An asparagine at the start of a helix, just past a glycine turn, gives this site much of its character: a polar side chain and nearby exposed backbone, flanked by greasy patches and lysines. The protein is a DUF3842 family member from Bacillota, and the sequence shown may be only one of its domains. The binder is a 63-residue miniprotein. Every structure and every binding outcome below was calculated; none was measured.

Target sequence: MNIVVLDGMGGGIGSRIVGILKDEIPPYIEIYGLGTNALATAAMLKKGANKGATGENAIAVTVKKADFIIGSIAMTIPNSMMGEVTPKMVEAIGNSDGLKIYIPILPENHHIVSLEEKPLLLQIREAVSLIKKELNLGDV

Starting binder: SIVFTAPPGDDFLERVLEVAEELAREAGDGPDVFFEADRDEDGNLKVRARRFDEAAFRARFDR

Backbone model:
Amino acid sequence: MNIVVLDGMGGGIGSRIVGILKDEIPPYIEIYGLGTNALATAAMLKKGANKGATGENAIAVTVKKADFIIGSIAMTIPNSMMGEVTPKMVEAIGNSDGLKIYIPILPENHHIVSLEEKPLLLQIREAVSLIKKELNLGDV
Amino acid sequence: SIVFTAPPGDDFLERVLEVAEELAREAGDGPDVFFEADRDEDGNLKVRARRFDEAAFRARFDR
């Protein structure tokens, strides 16, 4: 059972996701921190990701193993994050059989209708709660 | 591969970045890097880093 966390830039979103996963998900579940750059990957390793990878090809290959993919929706938009998110990454994420769970942090010139505004932390907790539900983990 | 141990703090981030740069310099391109991390009893992180080998990864994890 593999959870893939995706991030770029400084890894701020990804590291928060990893931290909450480590607090709430059983330790036998593998957490991969996949960064578009080494700083993002390092931030996720620091928070407790068991494995990590940096780079276009490493991300493209590794997301194929994911049972869950979680990260900013910007990871699905080509050339987002200052060009760090490549078309090859986007294609691989979309073609993975894993359940995609996106935090709605939009780049400029993007809008999603019917999206309720919520603090980032609550969005992340909701995403992790969805993973727990899919794994049949009790939330008491 | 490169192995190090560090407490989980700002020095850890710097160490990961240094290792990634060393592996990139050896490759001549900006190589993909794979990391494995384990936390020891003292709370330190032991990290193994290597250049990502797609063929080895596929052989290990595609089965």
């Amino acid at each position: 059972m593999n959870i893939v966390v995706l991030d770029g830039m400084g890894g701020g979103i990804g590291s928060r996701i990893v931290g909450i996963l480590k607090d709430e998900i059983p330790p036998y579940i593998e957490i991969y921190g996949l960064g578009t750059n080494a700083l993002a990957t390092a931030a996720m390793l620091k928070k407790g990701a068991n494995k990590g990878a940096t780079g276009e090809n490493a991300i493209a290959v590794t997301v194929k193993k994911a049972d869950f993919i979680i990260g900013s929706i910007a990871m699905t938009i080509p050339n987002s994050m200052m060009g760090e998110v490549t078309p090859k990454m986007v294609e691989a994420i979309g073609n993975s059989d894993g359940l995609k769970i996106y935090i709605p942090i939009l780049p400029e010139n993007h809008h999603i209708v019917s999206l309720e505004e919520k603090p980032l932390l609550l969005q992340i907790r909701e995403a992790v709660s969805l993973i727990k539900k899919e794994l049949n983990l009790g939330d008491v | 591969s490169i192995v190090f141990t560090a407490p989980p703090g700002d020095d850890f981030l710097e160490r990961v970045l240094e290792v990634a740069e060393e592996l990139a310099r050896e490759a001549g391109d900006g190589p993909d890097v794979f990391f494995e991390a384990d936390r020891d009893e003292d709370g330190n992180l032991k990290v193994r880093a290597r250049r990502f080998d797609e063929a080895a990864f596929r052989a290990r994890f595609d089965r």

The asparagine is N57 of the target. In the starting model, the binder's D32, on its second strand, packed on target G55, N57 and A58, and its side chain hydrogen-bonded to the backbone of E56, N57 and A58. Along the same strand, V33, F35 and A37 paired backbone to backbone with target T54, G52 and N50. The binder's first helix laid F12, L13, V16 and L17 against the target helix running from A38 to K46. Its second helix set E54, F57 and F61 near target V61, T62 and K65.

Each round tested one or more mutations on the baseline, the best design so far.

When D32T, A37L and F57Y were introduced into the baseline in round 1, binding to the target was predicted to decline sharply, so the baseline stayed. D32 and A37 sat on the second strand, F57 on the second helix against target V61, T62 and K65. The variant gave no pose firm enough to show new contacts. One possible cost was the loss of D32's negative charge, but the three mutations were not separated.

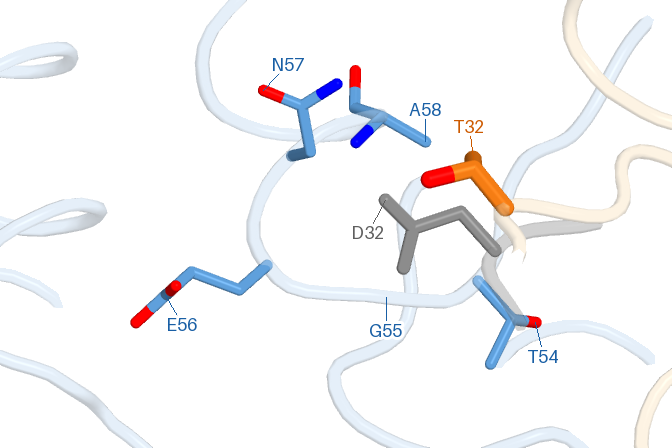
D32T, with the variant laid onto the earlier design's pose, beside target T54, G55, E56, N57 and A58; the old side chain is gray, the new one orange and the target blue. In every panel, a dashed line is a polar contact in that particular model; a bond that most other predictions lack is treated as absent in the text.

Think of round 2's L13D, D32H and R58D together as a predicted downgrade to binding; the baseline was kept. L13, on the first helix, had packed on target A42 and K46, while R58, on the second helix, had sat near K64, a like charge. The new contacts could not be modelled with confidence. Aspartate at 13 probably suited greasy A42 poorly, even with K46 close by, though its share of the loss is unknown.

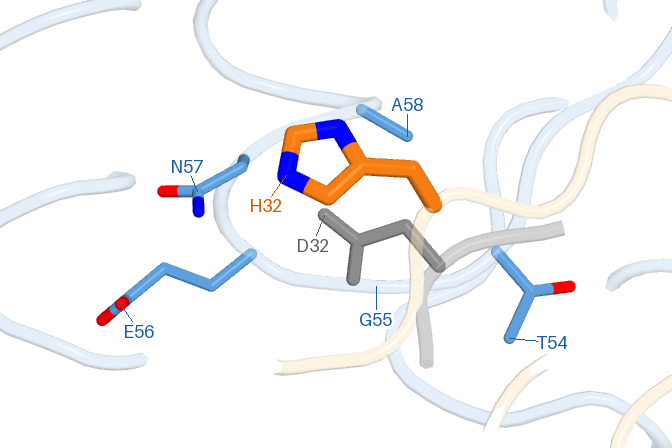
D32H beside target T54, G55, E56, N57 and A58.

Should the binder carry L13I, the only mutation of round 3, its affinity for the target was expected to rise, and the variant became the baseline. I13 packed on the same target residues as L13 had, A42 and K46. The two side chains are equally greasy and equal in size, differing only in shape, and the contacts did not explain the gain.

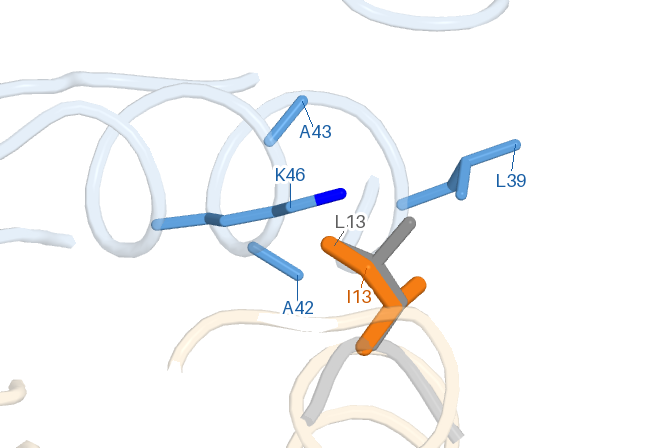
L13I on the binder's first helix, with target L39, A42, A43 and K46.

With P8A, G9E and F61L in place in round 4, predicted binding fell steeply, and the baseline stood. P8 and G9, in a loop, grazed target K46 both before and after. F61, on the second helix, had brushed target Y32 and K65; L61 held no steady contact. Elsewhere, the binder's L45 let go of K46 and E54 let go of V61, while F52 gained N57. Leucine's smaller, non-aromatic side chain may have contributed.

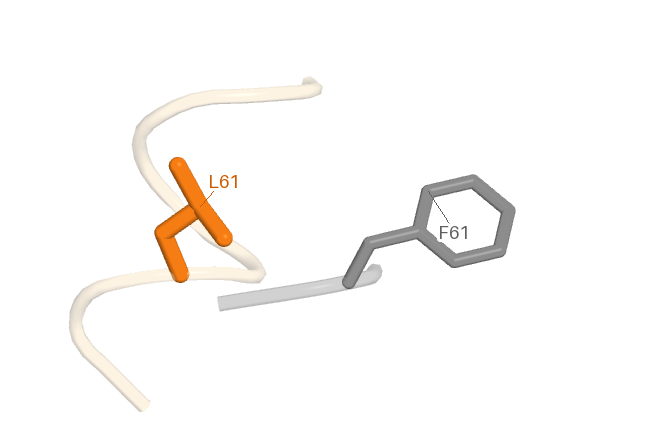
F61L, with the old binder laid onto the new pose; no target residue lies close enough to be drawn.

Versus the baseline, the round 5 variant with F34H and E54P was probably a much weaker binder, and it was set aside. F34, on the second strand, had packed on target Y32 and K51; H34 only skimmed G52 and A53. E54, on the second helix, had packed on V61, whereas P54 made slight contact with N57. The binder's L45 also lost K46, and F57 lost K65. Histidine is smaller and more polar than phenylalanine, which may have weakened the packing.

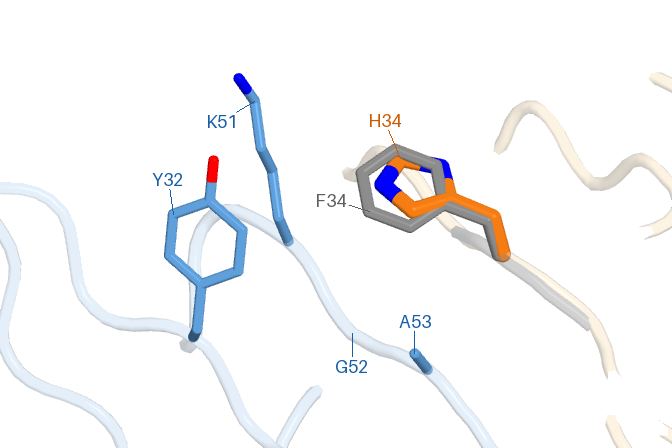
F34H on the binder's second strand, with target Y32, K51, G52 and A53.

When P8R, F35Q and F52I were introduced in round 6, binding was predicted to decline by a wide margin, leaving the baseline unchanged. F35, on the second strand, had packed on target T41, L45 and G52 and paired with G52 through its backbone. F52, on the third strand, had covered A58 and V61, and P8 had lightly met K46. No dependable new pose emerged. Glutamine's polarity was probably a poor match for F35's greasy surroundings, but the company it kept clouds the point.

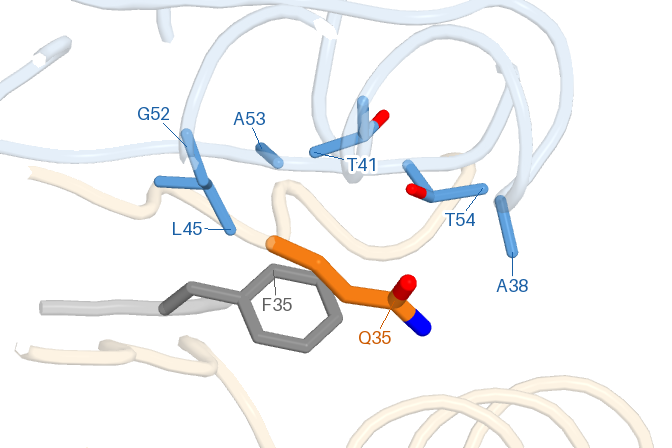
F35Q, with the variant laid onto the earlier design's pose, near target A38, T41, L45, G52, A53 and T54.

Think of F12L, tested alone in round 7, as a predicted downgrade to binding; the baseline held its place. On the first helix, F12 had packed on target L45 and K46, and L12 still did. Around it, the binder's I13 exchanged K46 for L39, and its L45 lost K46. Leucine is smaller and lacks the aromatic ring, which may be why the substitution cost binding.

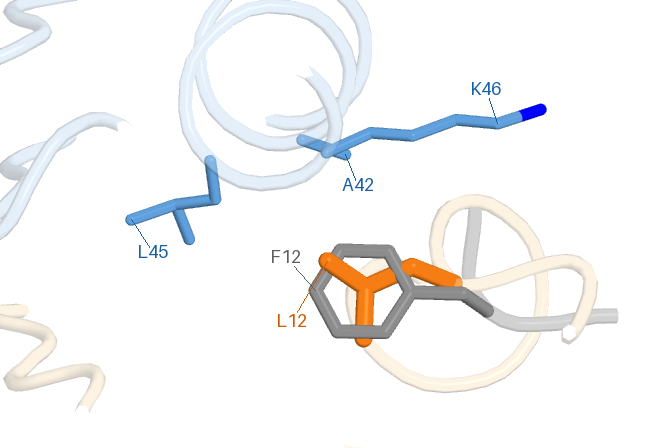
F12L on the binder's first helix, with target A42, L45 and K46.

Should the binder carry N44D, R58T and D62G, the set from round 8, its affinity was expected to rise, and the trio was carried forward. N44, on the third strand, and D62, in the terminal loop, touched nothing steadily before or after. On the second helix, R58 had no steady contact in this baseline, while T58 grazed target V61. Removing a positive charge from a lysine-bearing neighborhood may have helped, but the gain belongs to the group.

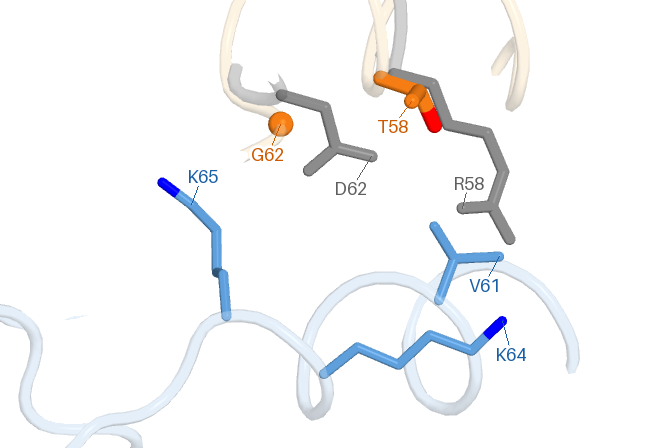
R58T and D62G near target V61, K64 and K65.

With P8L, V33Y and F61L in place in round 9, predicted binding fell heavily, and the baseline remained. V33, on the second strand, had paired with target T54 through its backbone. F61 now packed on K51 and made a backbone hydrogen bond to K65, and P8 still skirted K46. The replacement contacts could not be placed reliably. Tyrosine is much larger than valine and may have been hard to fit, though no mutation was isolated.

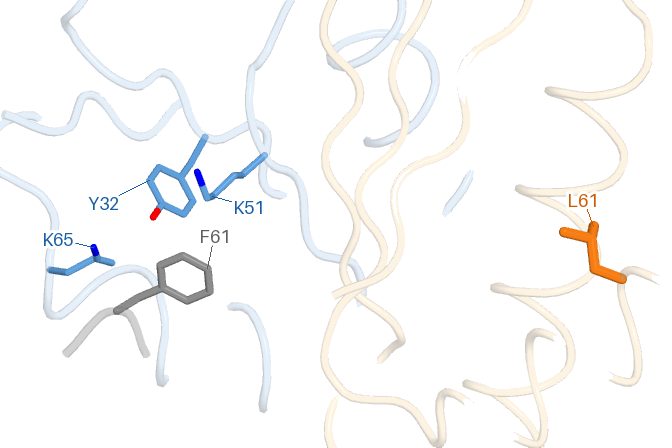
F61L, with the variant laid onto the earlier design's pose, near target Y32, K51 and K65.

Versus the baseline, the round 10 variant with L17I, V33M and F61A was probably the weaker binder, and it was not adopted. On the first helix, I17 kept L17's packing on target A38 and L39. On the second strand, M33 kept the backbone pairing with T54 and added packing there. A61, on the second helix, merely grazed K65, losing F61's contact with K51 and its backbone hydrogen bond. I13 gained A43, and D32 gained a bond to E56's backbone. Alanine's small size may explain the lost packing at 61.

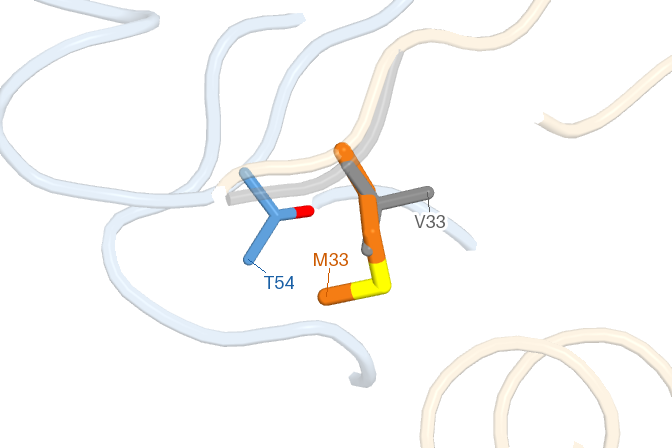
V33M on the binder's second strand, with target T54.

When I13W, D32G and F35V were introduced in round 11, binding was predicted to decline greatly, and the baseline was retained. They replaced I13's packing on target A42 and K46, D32's contacts around N57, and F35's packing on T41, L45 and G52. The new arrangement was too uncertain to read. Glycine has no side chain with which to replace D32's hydrogen bonds, a likely handicap, but the other two changes may have mattered as well.

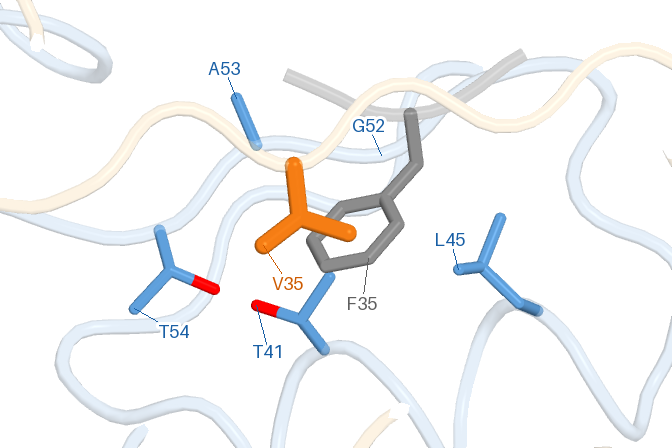
F35V near target T41, L45, G52, A53 and T54.

Think of F12W, D32Q and V33Y, combined in round 12, as a large predicted downgrade to binding; the baseline stayed. F12 had packed on target L45 and K46 from the first helix, while D32 and V33 had engaged the N57 region and T54 from the second strand. Again the model settled on no trustworthy contacts. Glutamine is polar but uncharged, so losing the acid may have hurt; the combination does not settle it.

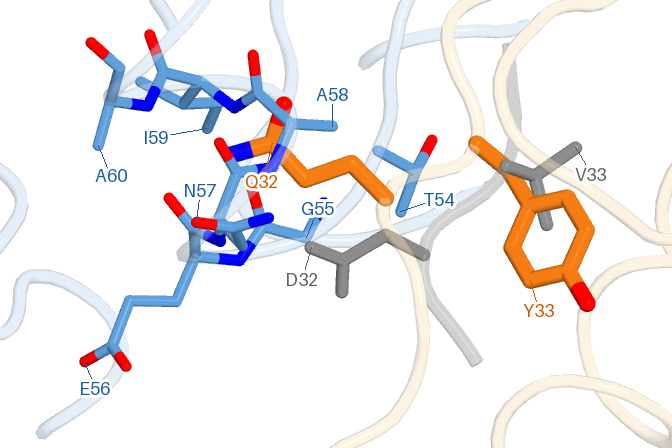
D32Q and V33Y, with the variant laid onto the earlier design's pose, near target T54, G55, E56, N57, A58, I59 and A60.

Should the binder carry round 13's F34I, A37I and R39Q, its affinity was expected to fall far, so nothing was carried forward. All three positions lay on the second strand: F34 packed on target Y32 and K51, A37 paired with N50 through its backbone, and R39 lightly touched K46. Their replacements could not be positioned confidently. Isoleucine lacks phenylalanine's broad ring, one possible source of the loss at 34.

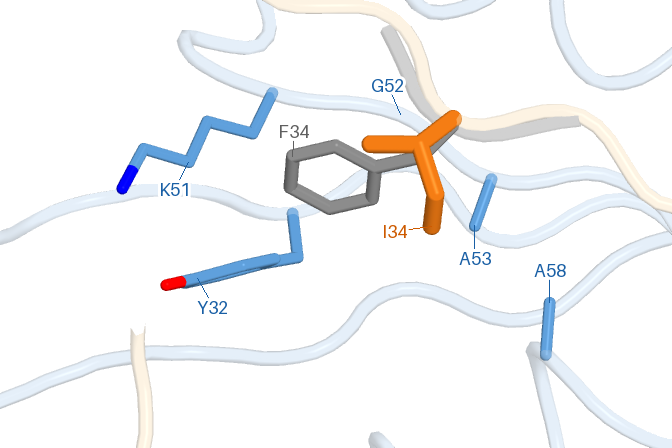
F34I near target Y32, K51, G52, A53 and A58.

With G9T, V33L and R63Q in place in round 14, predicted binding rose, and this variant became the baseline. L33 preserved the second strand's backbone pairing with target T54. T9, in the loop, still made slight contact with K46, and residue 63, at the end of the chain, had no steady contact before or after. D32 gained a hydrogen bond to E56's backbone. Leucine keeps valine's greasy character, but the contacts do not show which mutation helped.

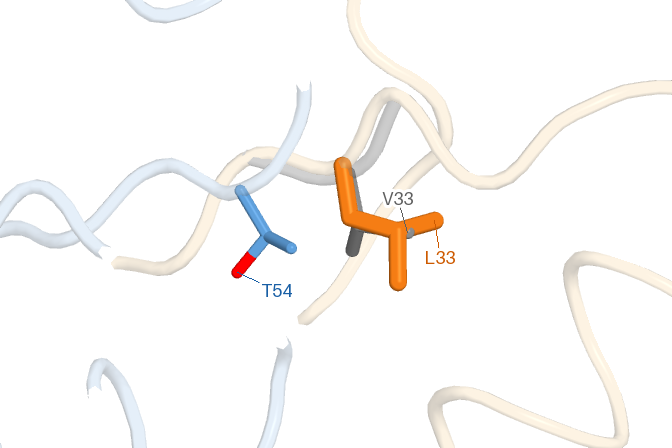
V33L on the binder's second strand, with target T54.

Versus the baseline, the round 15 variant, which brought F34H and E54P back on the updated design, was probably the weaker binder, and the baseline stood. H34 now hydrogen-bonded to target Y32, but F34's packing on Y32 and K51 was gone. P54 held no steady contact where E54 had packed on V61, and the binder's L45 lost K46. The new polar contact may not have repaid the lost greasy one.

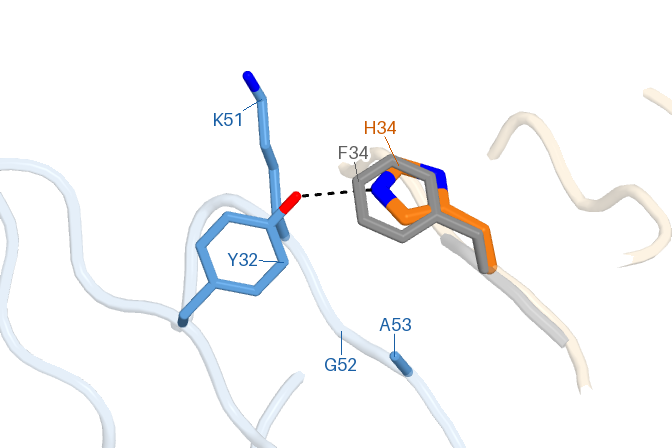
F34H near target Y32, K51, G52 and A53.

When D53T and E54P were introduced in round 16, binding to the target was predicted to improve, and the pair joined the baseline. T53, in the loop before the second helix, touched nothing steadily, as D53 had not. P54 gave up V61 but packed on target N57 and hydrogen-bonded to it through its backbone. D32 and T58 also bonded to N57, and F57 reached A58. In exchange, D32 lost its packing on G55 and its bonds to the backbone of E56 and N57. Richer polar contact with N57 may account for the gain. Since E54P had failed beside F34H on this same baseline, suspicion falls on F34H, although D53T may have helped here.

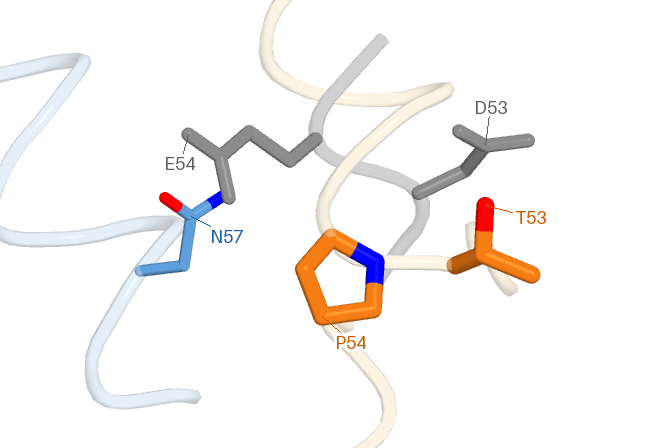
D53T and E54P, with the old binder laid onto the new pose, near target N57.

Think of D11E, A24Y and R51A, the mutations of round 17, as together a predicted upgrade to binding; they were carried forward. E11, on the first helix, and A51, on the third strand, made no steady contact, like the residues they replaced. Y24, also on the first helix, lightly touched target T54, which A24 had not reached. Tyrosine's greater size may have allowed that touch, but so slight a contact hardly explains the gain.

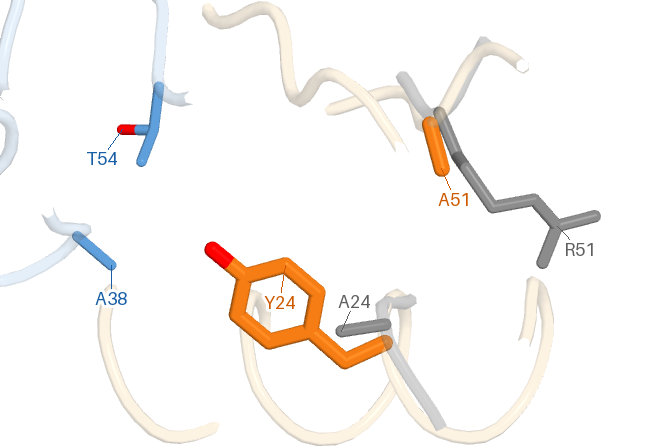
A24Y and R51A, with target A38 and T54.

Should the binder carry Y24F, D32Y and L33A, tested in round 18, its affinity was expected to fall far, and the baseline was kept. F24 lost the touch on target T54. Y32 still packed on N57 and A58 but lost D32's hydrogen bonds to N57 and to A58's backbone. A33 lost the strand pairing with T54, retaining only faint contact with G52, A53 and T54. V16 gained the target's L45, while F35 lost T41. Replacing an acid with a bulky aromatic probably cost polar contact, though the three changes acted together.

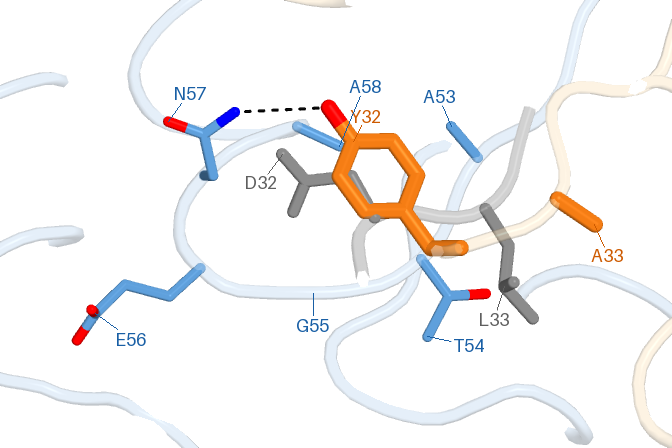
D32Y and L33A near target A53, T54, G55, E56, N57 and A58.

With I13L in place, the single mutation of round 19, predicted binding stayed about level, and the baseline was left as it was. L13 packed on target A42 and K46, as I13 had, and added A43. The extra contact brought no clear gain. Both side chains are similarly greasy, which fits the near tie; the advantage isoleucine showed on the starting design seems to have depended on its surroundings.

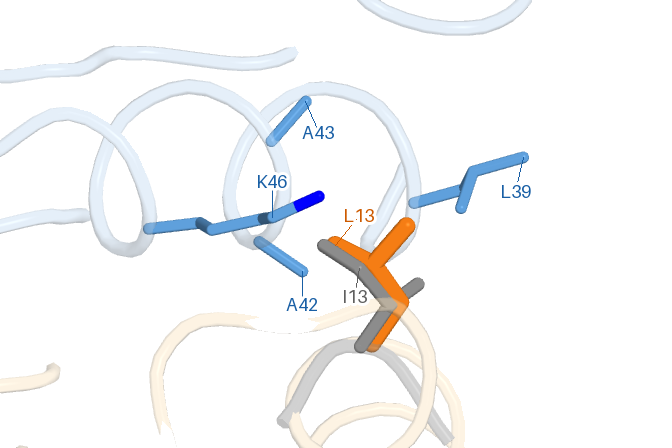
I13L on the binder's first helix, with target L39, A42, A43 and K46.

The overall best was therefore the design from round 17, predicted to bind far better than the start.

Final binder: SIVFTAPPTDEFIERVLEVAEELYREAGDGPDLFFEADRDEDGDLKVRARAFTPAAFTARFGQ

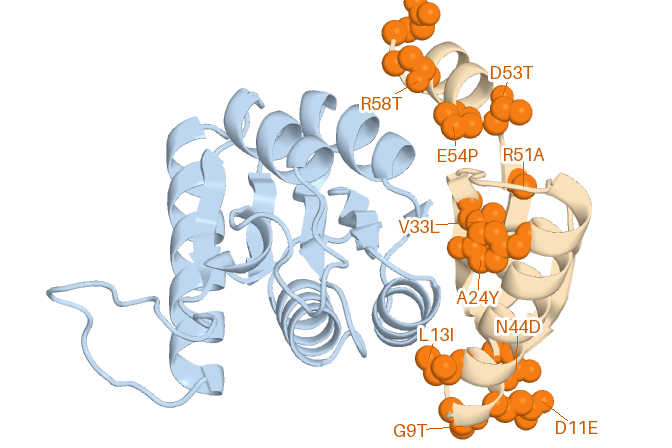
The whole final complex, with the target pale blue, the binder pale orange, and side chains that differ from the start shown as orange spheres.

For this target, the predictions favor an acid at binder position 32, facing N57 and the neighboring backbone. Threonine, histidine, glycine, glutamine and tyrosine all appeared there in losing sets, though never alone. Around N57, proline at 54 and threonine at 58 fit the best model, but proline's benefit came with D53T and threonine's with two other changes.

On the second strand, the predictions favor broad, greasy aromatics at 34 and 35, and valine or leucine at 33, where backbone pairing with T54 persists. Small alanine at 37 is the safer choice, since leucine and isoleucine appeared only in losing sets. On the first helix, phenylalanine at 12 has the clearest support, because leucine lost when tested alone. Position 13 wants a medium-sized greasy residue, either isoleucine or leucine; aspartate and tryptophan both came in losing groups. On the second helix, phenylalanine at 61 is favored over leucine or alanine, again without an isolated test.

The things to avoid are giving up the acid at 32, trimming or polarizing the aromatic patch, and adding positive charge near the target's lysines. That last caution rests on general chemistry more than on any isolated result. Several gains came from sets whose contacts barely changed, so those mutations are best treated as packages until each is tested alone.